# A nanobody on the surface of RumA

The surface this nanobody covers is a patchwork of helices, loops and short stretches of strand, with aromatic side chains lying near charged ones. It belongs to the 23S rRNA (uracil-5-)-methyltransferase RumA from the Bacteroidota/Chlorobiota group, and the sequence shown may be one domain of the protein.

Target: MVNLVTSEDRPELVRELSDALLEAFPAITTVINNINDRPTPTAVGRYEHILHGPGYITDHIGPYEFEIGANAFFQTNTRQAERLYDVARRYAEIQAGDTLYDLYCGVGTLTLFLSDKASNVLGIELSEVAIGNARQNAKKNGVKNVDFLQGDIQEVFKEEVVSRHGMPDCLITDPPRAGMHPDVVDQLNKLKVPKMVYVSCNSATMARDLKKLNEVYCIEEIQPVDMFPQTYHIETVARLRLK

Starting nanobody: QVQLVESGGGPVEAGGSLRLSCAASGRTFDTDVFAWFRQAPGKEREFLSVLMWEDGATSIADSVKGRFTMSRDPAKITVYLQMNGLKPEDTAVYYCAATERRLARFPGAELSYADWGQGTQVTVSS

Here is the predicted structure of the unmutated complex.
Amino acid sequence: MVNLVTSEDRPELVRELSDALLEAFPAITTVINNINDRPTPTAVGRYEHILHGPGYITDHIGPYEFEIGANAFFQTNTRQAERLYDVARRYAEIQAGDTLYDLYCGVGTLTLFLSDKASNVLGIELSEVAIGNARQNAKKNGVKNVDFLQGDIQEVFKEEVVSRHGMPDCLITDPPRAGMHPDVVDQLNKLKVPKMVYVSCNSATMARDLKKLNEVYCIEEIQPVDMFPQTYHIETVARLRLK
Amino acid sequence: QVQLVESGGGPVEAGGSLRLSCAASGRTFDTDVFAWFRQAPGKEREFLSVLMWEDGATSIADSVKGRFTMSRDPAKITVYLQMNGLKPEDTAVYYCAATERRLARFPGAELSYADWGQGTQVTVSS
């Protein structure tokens, strides 16, 4: 597999390079072009492009991928991140009119990736800096249906916030390696959210939290995503539905 | 408090070398992703390199490949950017950034990073 990362859409150049590579290396089975119109994927416009269609760029180019540069490991990380977010979107099954909560939203990348499907979105994150970045990301992308709330999740995610922002129809949680605070898990069991997605980088804390959530929720599907295929960095996405 | 402190910048002649350091403190970083960015006057921040702290794996942007390398010292919780063959167009403020792996799924995007240093100036004279 060869992934060509170009700084702009140059179909003639990509075709010429693809033809040369396939002629020189007959063992190549797949050539893909991933268009990156900046030297690096740095601006929100680039992230917006990736967030709206990162697997979209990969999917749109179909069966070939061009690999440029020495470290395919991190170039494929972008493709695996797109796959991770696509799994989360598929599991969330957001419908028009849905209220979405994003617990541990960080700088809001997944929040914004899902926002165009929801009526309104609330992101909650402890880090004041991360929340500031999340608000800036929303503004730069023209996203107006997202609110961000800074605070400790176990202290903020309570009945008053739900009353103010609406009952969640769908909830995404993407906690750090320690998993969720027990009070947060208790609150999720109390709220009985119809659709929930748990994204985890730590299988042990995920299993702990899922065991308690399973008192109220069916765990319908679990999808591991290998974020770094040549190292052992797996992210796991779980689809939960109210019993 | 999370702190990222860059050092090692300064003036250098074209063709010269510098090594930038970024010392991290204020939390554990064992599952973090570290990155170097730069911002030339009047330009947007440019991604240069990324390092996965857990195993030391790195990636370098094509614009500086062959000249810049990123590394770490686990004992000092420090990442480095070795810059060789410096050119006047490398003149910029260089920034260190870090975030938890779960947030850096697009490691070249500046908005993935929650923690930033104050920056260190690199000035390359012709």

Every structure and binding outcome here is computed, and none is measured. Residues are numbered sequentially along each chain, not by an antibody scheme. All mutations are in the binder, and each trial is compared with the working design, the best one up to that point.

## The aromatic patch and the glycine loop

Grafting S59D and R101M onto the starting design leaves its predicted grip about unchanged. In CDR2, Ser59 lies against the target's Asn71 and Phe74, whereas Asp59 meets Phe73. In CDR3, Met101 keeps the arginine's packing on target Phe228 and His233. It gives up a hydrogen bond to His233 but also removes a positive charge near target Arg177, so loss and relief may cancel. Neither mutation is kept.

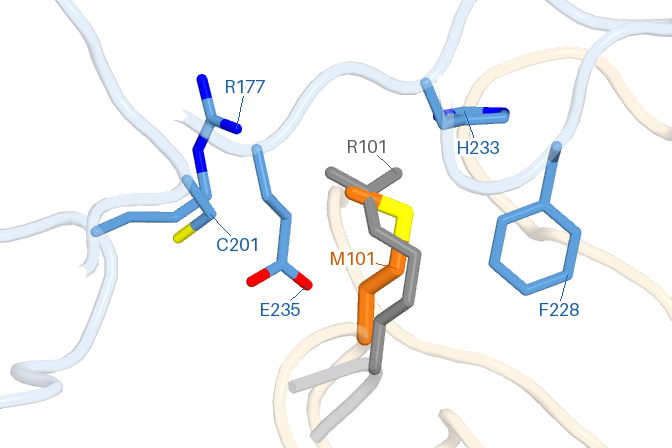
R101M near target Arg177, Phe228 and His233, with the old side chain in gray, the new one in orange and target residues in blue. In every panel, a dashed line is a polar contact in that particular model; the discussion ignores those that don't recur across predictions.

The L103F variant's affinity is estimated to be higher than that of the working design. Leu103 in CDR3 touches only the target's Gly106, while phenylalanine also reaches Val107, Glu125 and Ala130. A glycine leaves the backbone exposed, and a broad, flat ring probably covers this spot better than a branched chain does. Phe103 is carried forward.

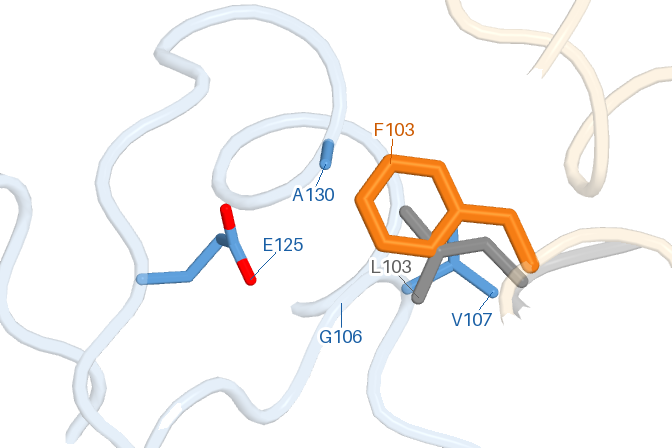
L103F beside target Gly106, Val107, Glu125 and Ala130.

In terms of predicted binding, D30Y, S59L and E110T together are an improvement. Asp30 in CDR1 and Glu110 in CDR3 have no steady partners, but Tyr30 rests on target Pro176 and Thr110 hydrogen-bonds to target Glu67. Ser59, which in this working design touches target Phe73, becomes a leucine that also reaches Phe228. Nonpolar groups suit proline and phenylalanine rings, and a hydroxyl suits Glu67 better than another acid would.

Other contacts shift too. Target Arg177 trades packing with binder Thr31 for a salt bridge to Asp32 and a hydrogen bond to the Phe29 backbone, and binder Phe47 meets target Phe73. Hydrogen bonds from binder Arg101 to His233 and from Tyr113 to Asn133 drop out. All three mutations are kept, though none can be credited alone.

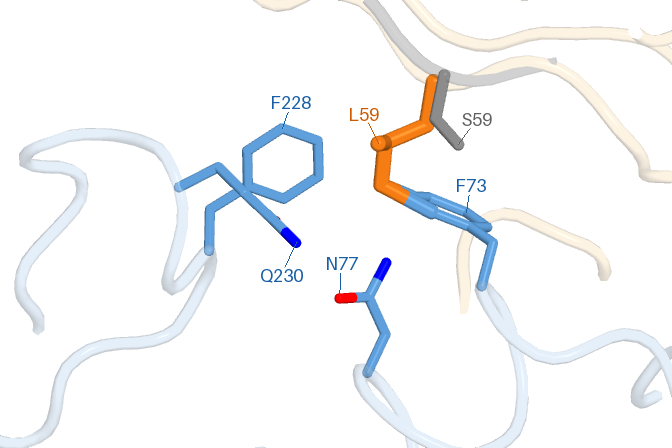
S59L with target Phe73, Asn77, Phe228 and Gln230.

## Around the target's Glu125 and Glu67

When introduced into the working design, R102P and G108R are predicted to impair binding severely. Arg102 in CDR3 forms a salt bridge with target Glu125, hydrogen-bonds to the Tyr104 backbone and lies against Pro176. Binder Gly108 only grazes target Glu67 and Phe74. The variant has no reliable modelled placement, so its new contacts are unknown. Proline cannot supply arginine's polar interactions, although a bulky residue at 108 could also interfere. Both are dropped.

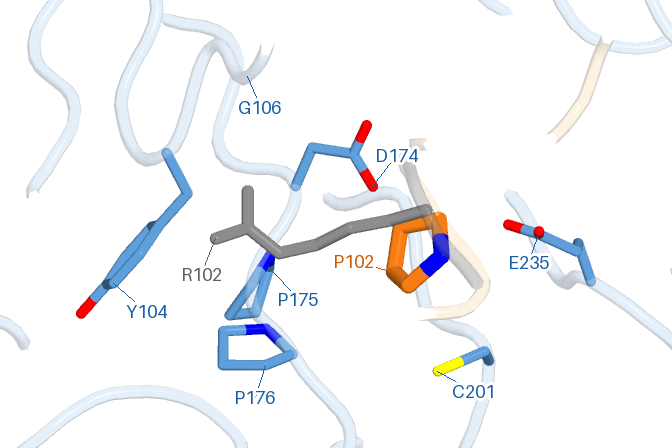
R102P with target Tyr104, Asp174, Pro175 and Pro176.

With R102Y and T110I on the binder, computed binding is far down, and the complex cannot be modelled with confidence. Tyrosine has no positive charge to offer target Glu125, and isoleucine lacks the hydroxyl with which Thr110 bonds to target Glu67. Either loss could matter, and the working design stays as it is.

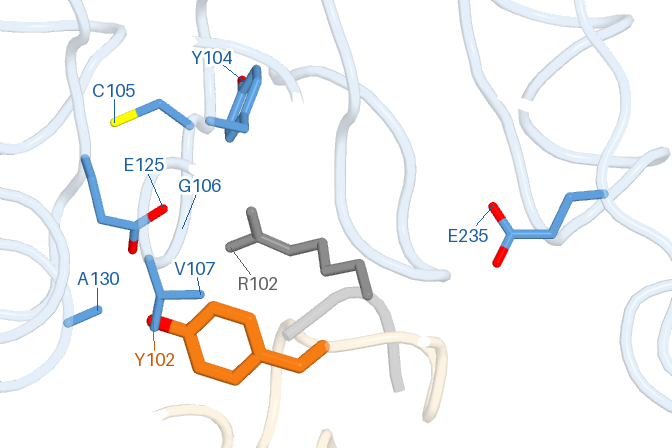
R102Y with target Tyr104, Gly106, Val107 and Glu125.

Judged against the working design, G108V confers little change in predicted binding. Where glycine makes only a glancing contact, valine packs against target Glu67, Ile68 and Phe74. Meanwhile binder Phe47, Val50 and Pro107 all lose touch with target Phe73. The added bulk seems to move contact from one place to another without net benefit, and Gly108 stays.

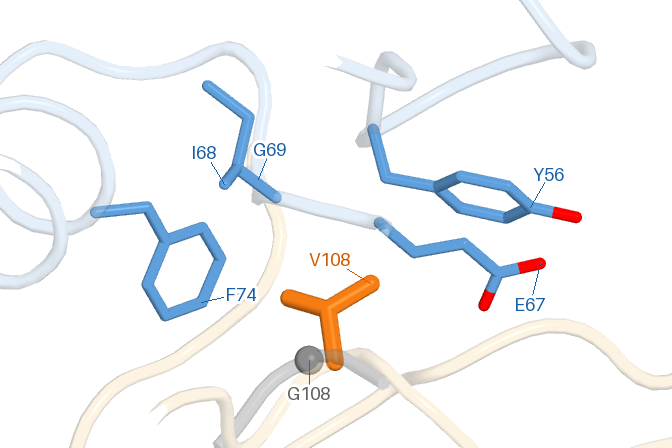
G108V beside target Glu67, Ile68 and Phe74.

## The helix face and the nearby acids

Grafting R105K onto the working design loosens its predicted grip. Like arginine, the lysine lies along target Leu84, Tyr85 and Met227 and forms salt bridges with Asp174 and Glu235, so these contacts do not explain the drop. Elsewhere, binder Arg102 gains contact with Asp174, while binder Ala109 loses its packing and backbone hydrogen bond with Glu67. Arginine's wider, flatter head may bridge the acids better and hold the loop in place. It is retained.

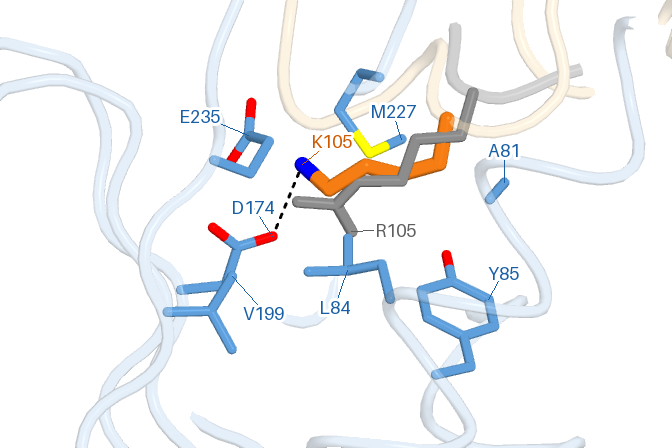
R105K among target Leu84, Tyr85, Asp174, Met227 and Glu235.

The affinity of the F29H, R102P and F106Y variant is estimated to be far lower than the working design's. No dependable arrangement emerges for the complex. Binder Phe29 bonds to target Arg177 through its backbone, which histidine could also do. Binder Phe106 nestles among target Ile61, Ile68, Thr78, Ala81, Tyr85 and Thr109, a largely nonpolar pocket where a hydroxyl might fit poorly. But the loss of Arg102 could suffice, so this trial says little about the other positions. Nothing is kept.

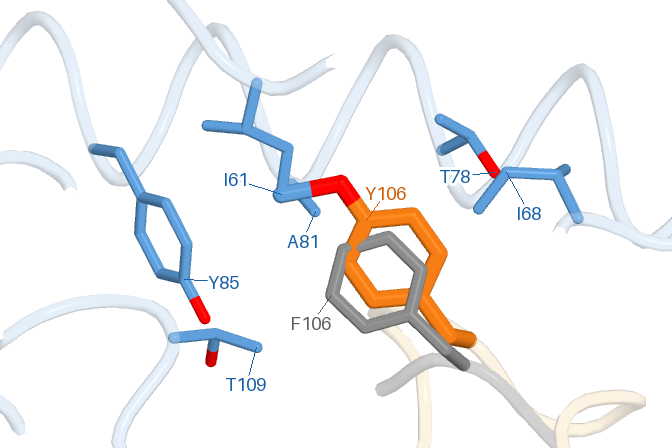
F106Y with target Ile61, Ile68, Thr78, Ala81, Tyr85 and Thr109.

In terms of modelled binding, R102H and F103Q are a large step backward. His102 still touches target Pro176 but makes neither the Glu125 salt bridge nor the bond to the Tyr104 backbone. Gln103 keeps only Gly106 from the target patch the phenylalanine covers. Binder Arg101 finds the backbone of target Cys201, but Tyr30 leaves Pro176 and Ala109 leaves Glu67. Weakening neighbouring anchors probably unsettles the wider interface, and both mutations are discarded.

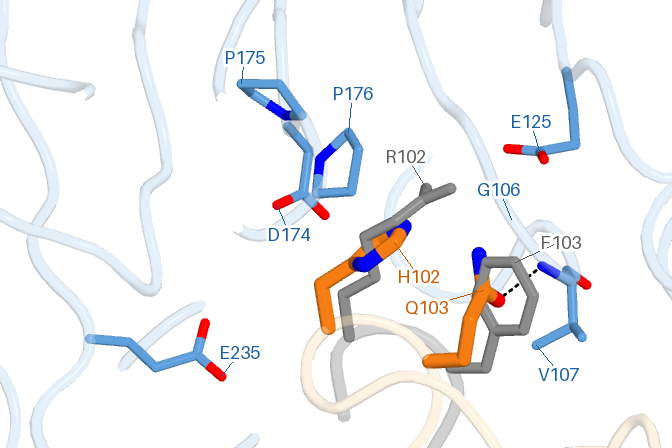
R102H and F103Q with target Gly106, Val107, Glu125 and Pro176.

When introduced together, F106L and G108Y are expected to impair binding greatly. Leu106 merely brushes target Ala81 and Thr109, leaving most of the phenylalanine's pocket unfilled. Tyr108 rests on target Phe74, but the binder loses the contacts of Tyr30 with Pro176 and Val50 with Phe73, and the backbone bond from Ala109 to Glu67. The underfilled pocket is a likely cause, though position 108 may also tolerate tyrosine less well than valine. Neither is adopted.

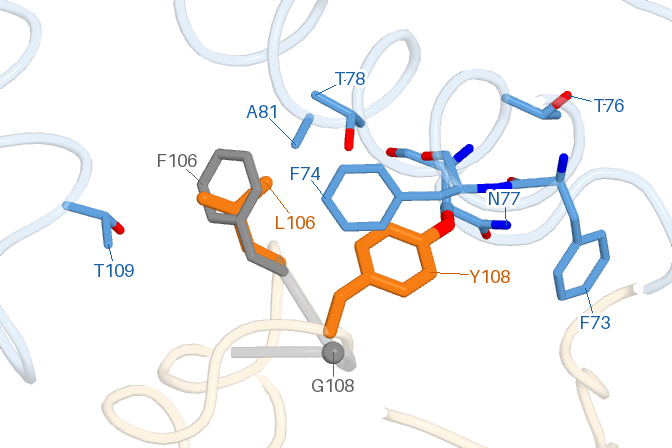
F106L and G108Y near target Phe74, Thr78, Ala81 and Thr109.

## The edges and centre of the CDR3 footprint

With S112A and A114V on the binder, predicted binding is up. Position 112 only skims target Val107, whether serine or alanine. Ala114 hardly reaches target Val129, whereas valine packs on both Val129 and Ala130, a small nonpolar patch on a helix. Binder Val50 loses contact with Phe73, and Phe103 with Ser127. The new packing is a plausible source of the gain, but the mutations are not tested separately. Both join the working design.

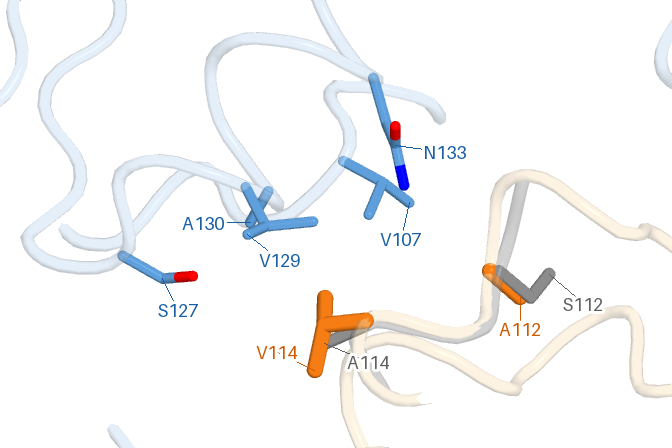
A114V and S112A with target Val107, Val129, Ala130 and Asn133.

Judged against the working design, P107W confers diminished binding in the prediction. Binder Pro107 lightly touches target Phe74 and Asn77. Tryptophan packs on Asn77 and Phe228, and the backbones of binder residues 105 and 107 gain hydrogen bonds to Asn77. These added contacts do not account for a loss; proline may matter because it restrains the loop's shape. Pro107 remains.

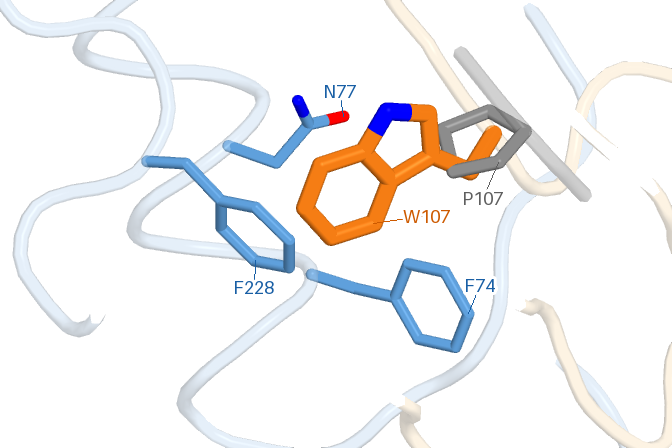
P107W with target Phe74, Asn77 and Phe228.

Grafting F103L and R105M onto the working design greatly loosens its modelled grip. Leu103 retreats to target Gly106 alone, undoing the earlier gain. Met105 preserves the packing on target Leu84, Tyr85 and Met227 and also touches Ala81 and Glu235, but forms no salt bridges. Leaving Asp174 and Glu235 without this positive partner probably adds to the cost. Neither mutation is kept.

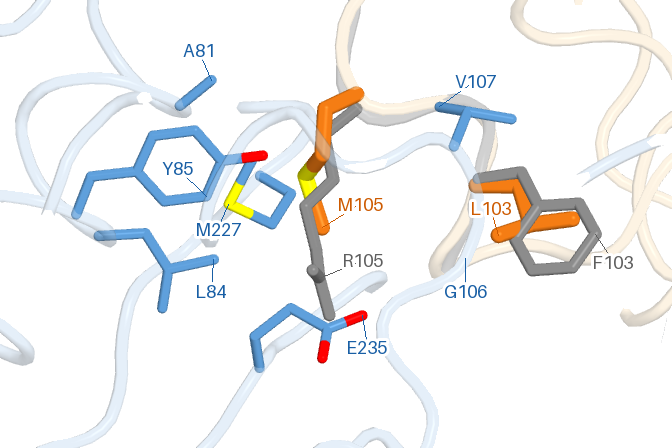
R105M and F103L with target Leu84, Tyr85, Gly106, Met227 and Glu235.

The A57P, E100N and R102M variant's affinity is estimated to be far lower than the working design's, with no trustworthy placement on the target. Ala57 in CDR2 rests on target Thr231, and proline could distort that loop. Asn100 would remove an acid close to target Glu125, in principle a benefit, but Met102 cannot pair with that glutamate. Every replacement of Arg102 accompanies a large predicted loss, which points to the arginine even though it is never changed alone. The working design stands.

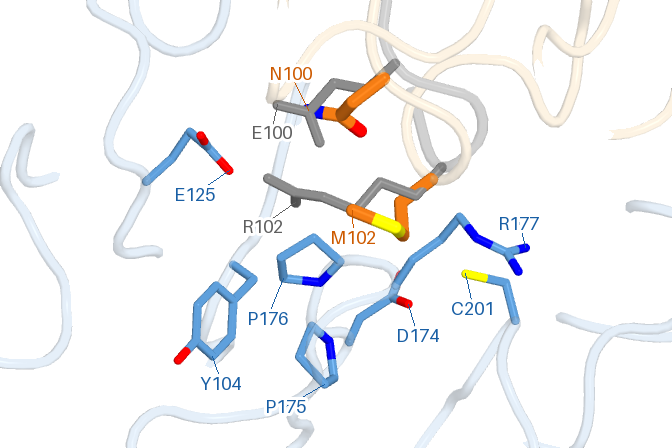
R102M and E100N with target Tyr104, Glu125, Pro176 and Arg177.

## The resulting design

The best design carries D30Y, S59L, L103F, E110T, S112A and A114V. It is predicted to bind far better than the starting nanobody, with a confidently modelled interface.

Final sequence: QVQLVESGGGPVEAGGSLRLSCAASGRTFYTDVFAWFRQAPGKEREFLSVLMWEDGATLIADSVKGRFTMSRDPAKITVYLQMNGLKPEDTAVYYCAATERRFARFPGATLAYVDWGQGTQVTVSS

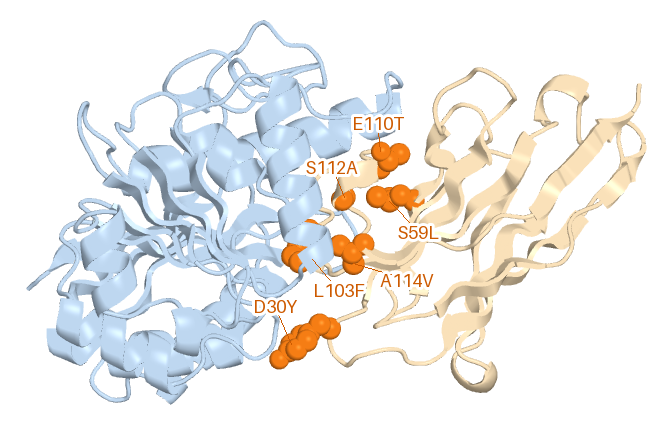
The final complex, with the target in pale blue, the binder in pale orange and side chains that differ from the start as orange spheres.

## What this surface asks of a binder

The predictions favor a CDR3 anchored by arginines and phenylalanines. Binder Arg102 pairs with target Glu125 and bonds to the Tyr104 backbone, while Arg105 reaches past Leu84, Tyr85 and Met227 to Asp174 and Glu235. Binder Phe103 covers target Gly106 and Val107, and Phe106 fills the pocket by Ile61, Ala81 and Tyr85.

Around this core they favor nonpolar packing from binder Tyr30 on target Pro176, Leu59 on Phe73 and Phe228, and Val114 on Val129 and Ala130, along with a neutral hydrogen-bonding residue at 110 facing Glu67. The evidence for these comes only from combined mutations.

They argue against replacing Arg102 or Arg105, even with lysine at 105, and against shrinking the rings at 103 and 106. Extra contact alone is no guide: valine at 108 brings no predicted gain, and tryptophan in place of Pro107 brings a predicted loss.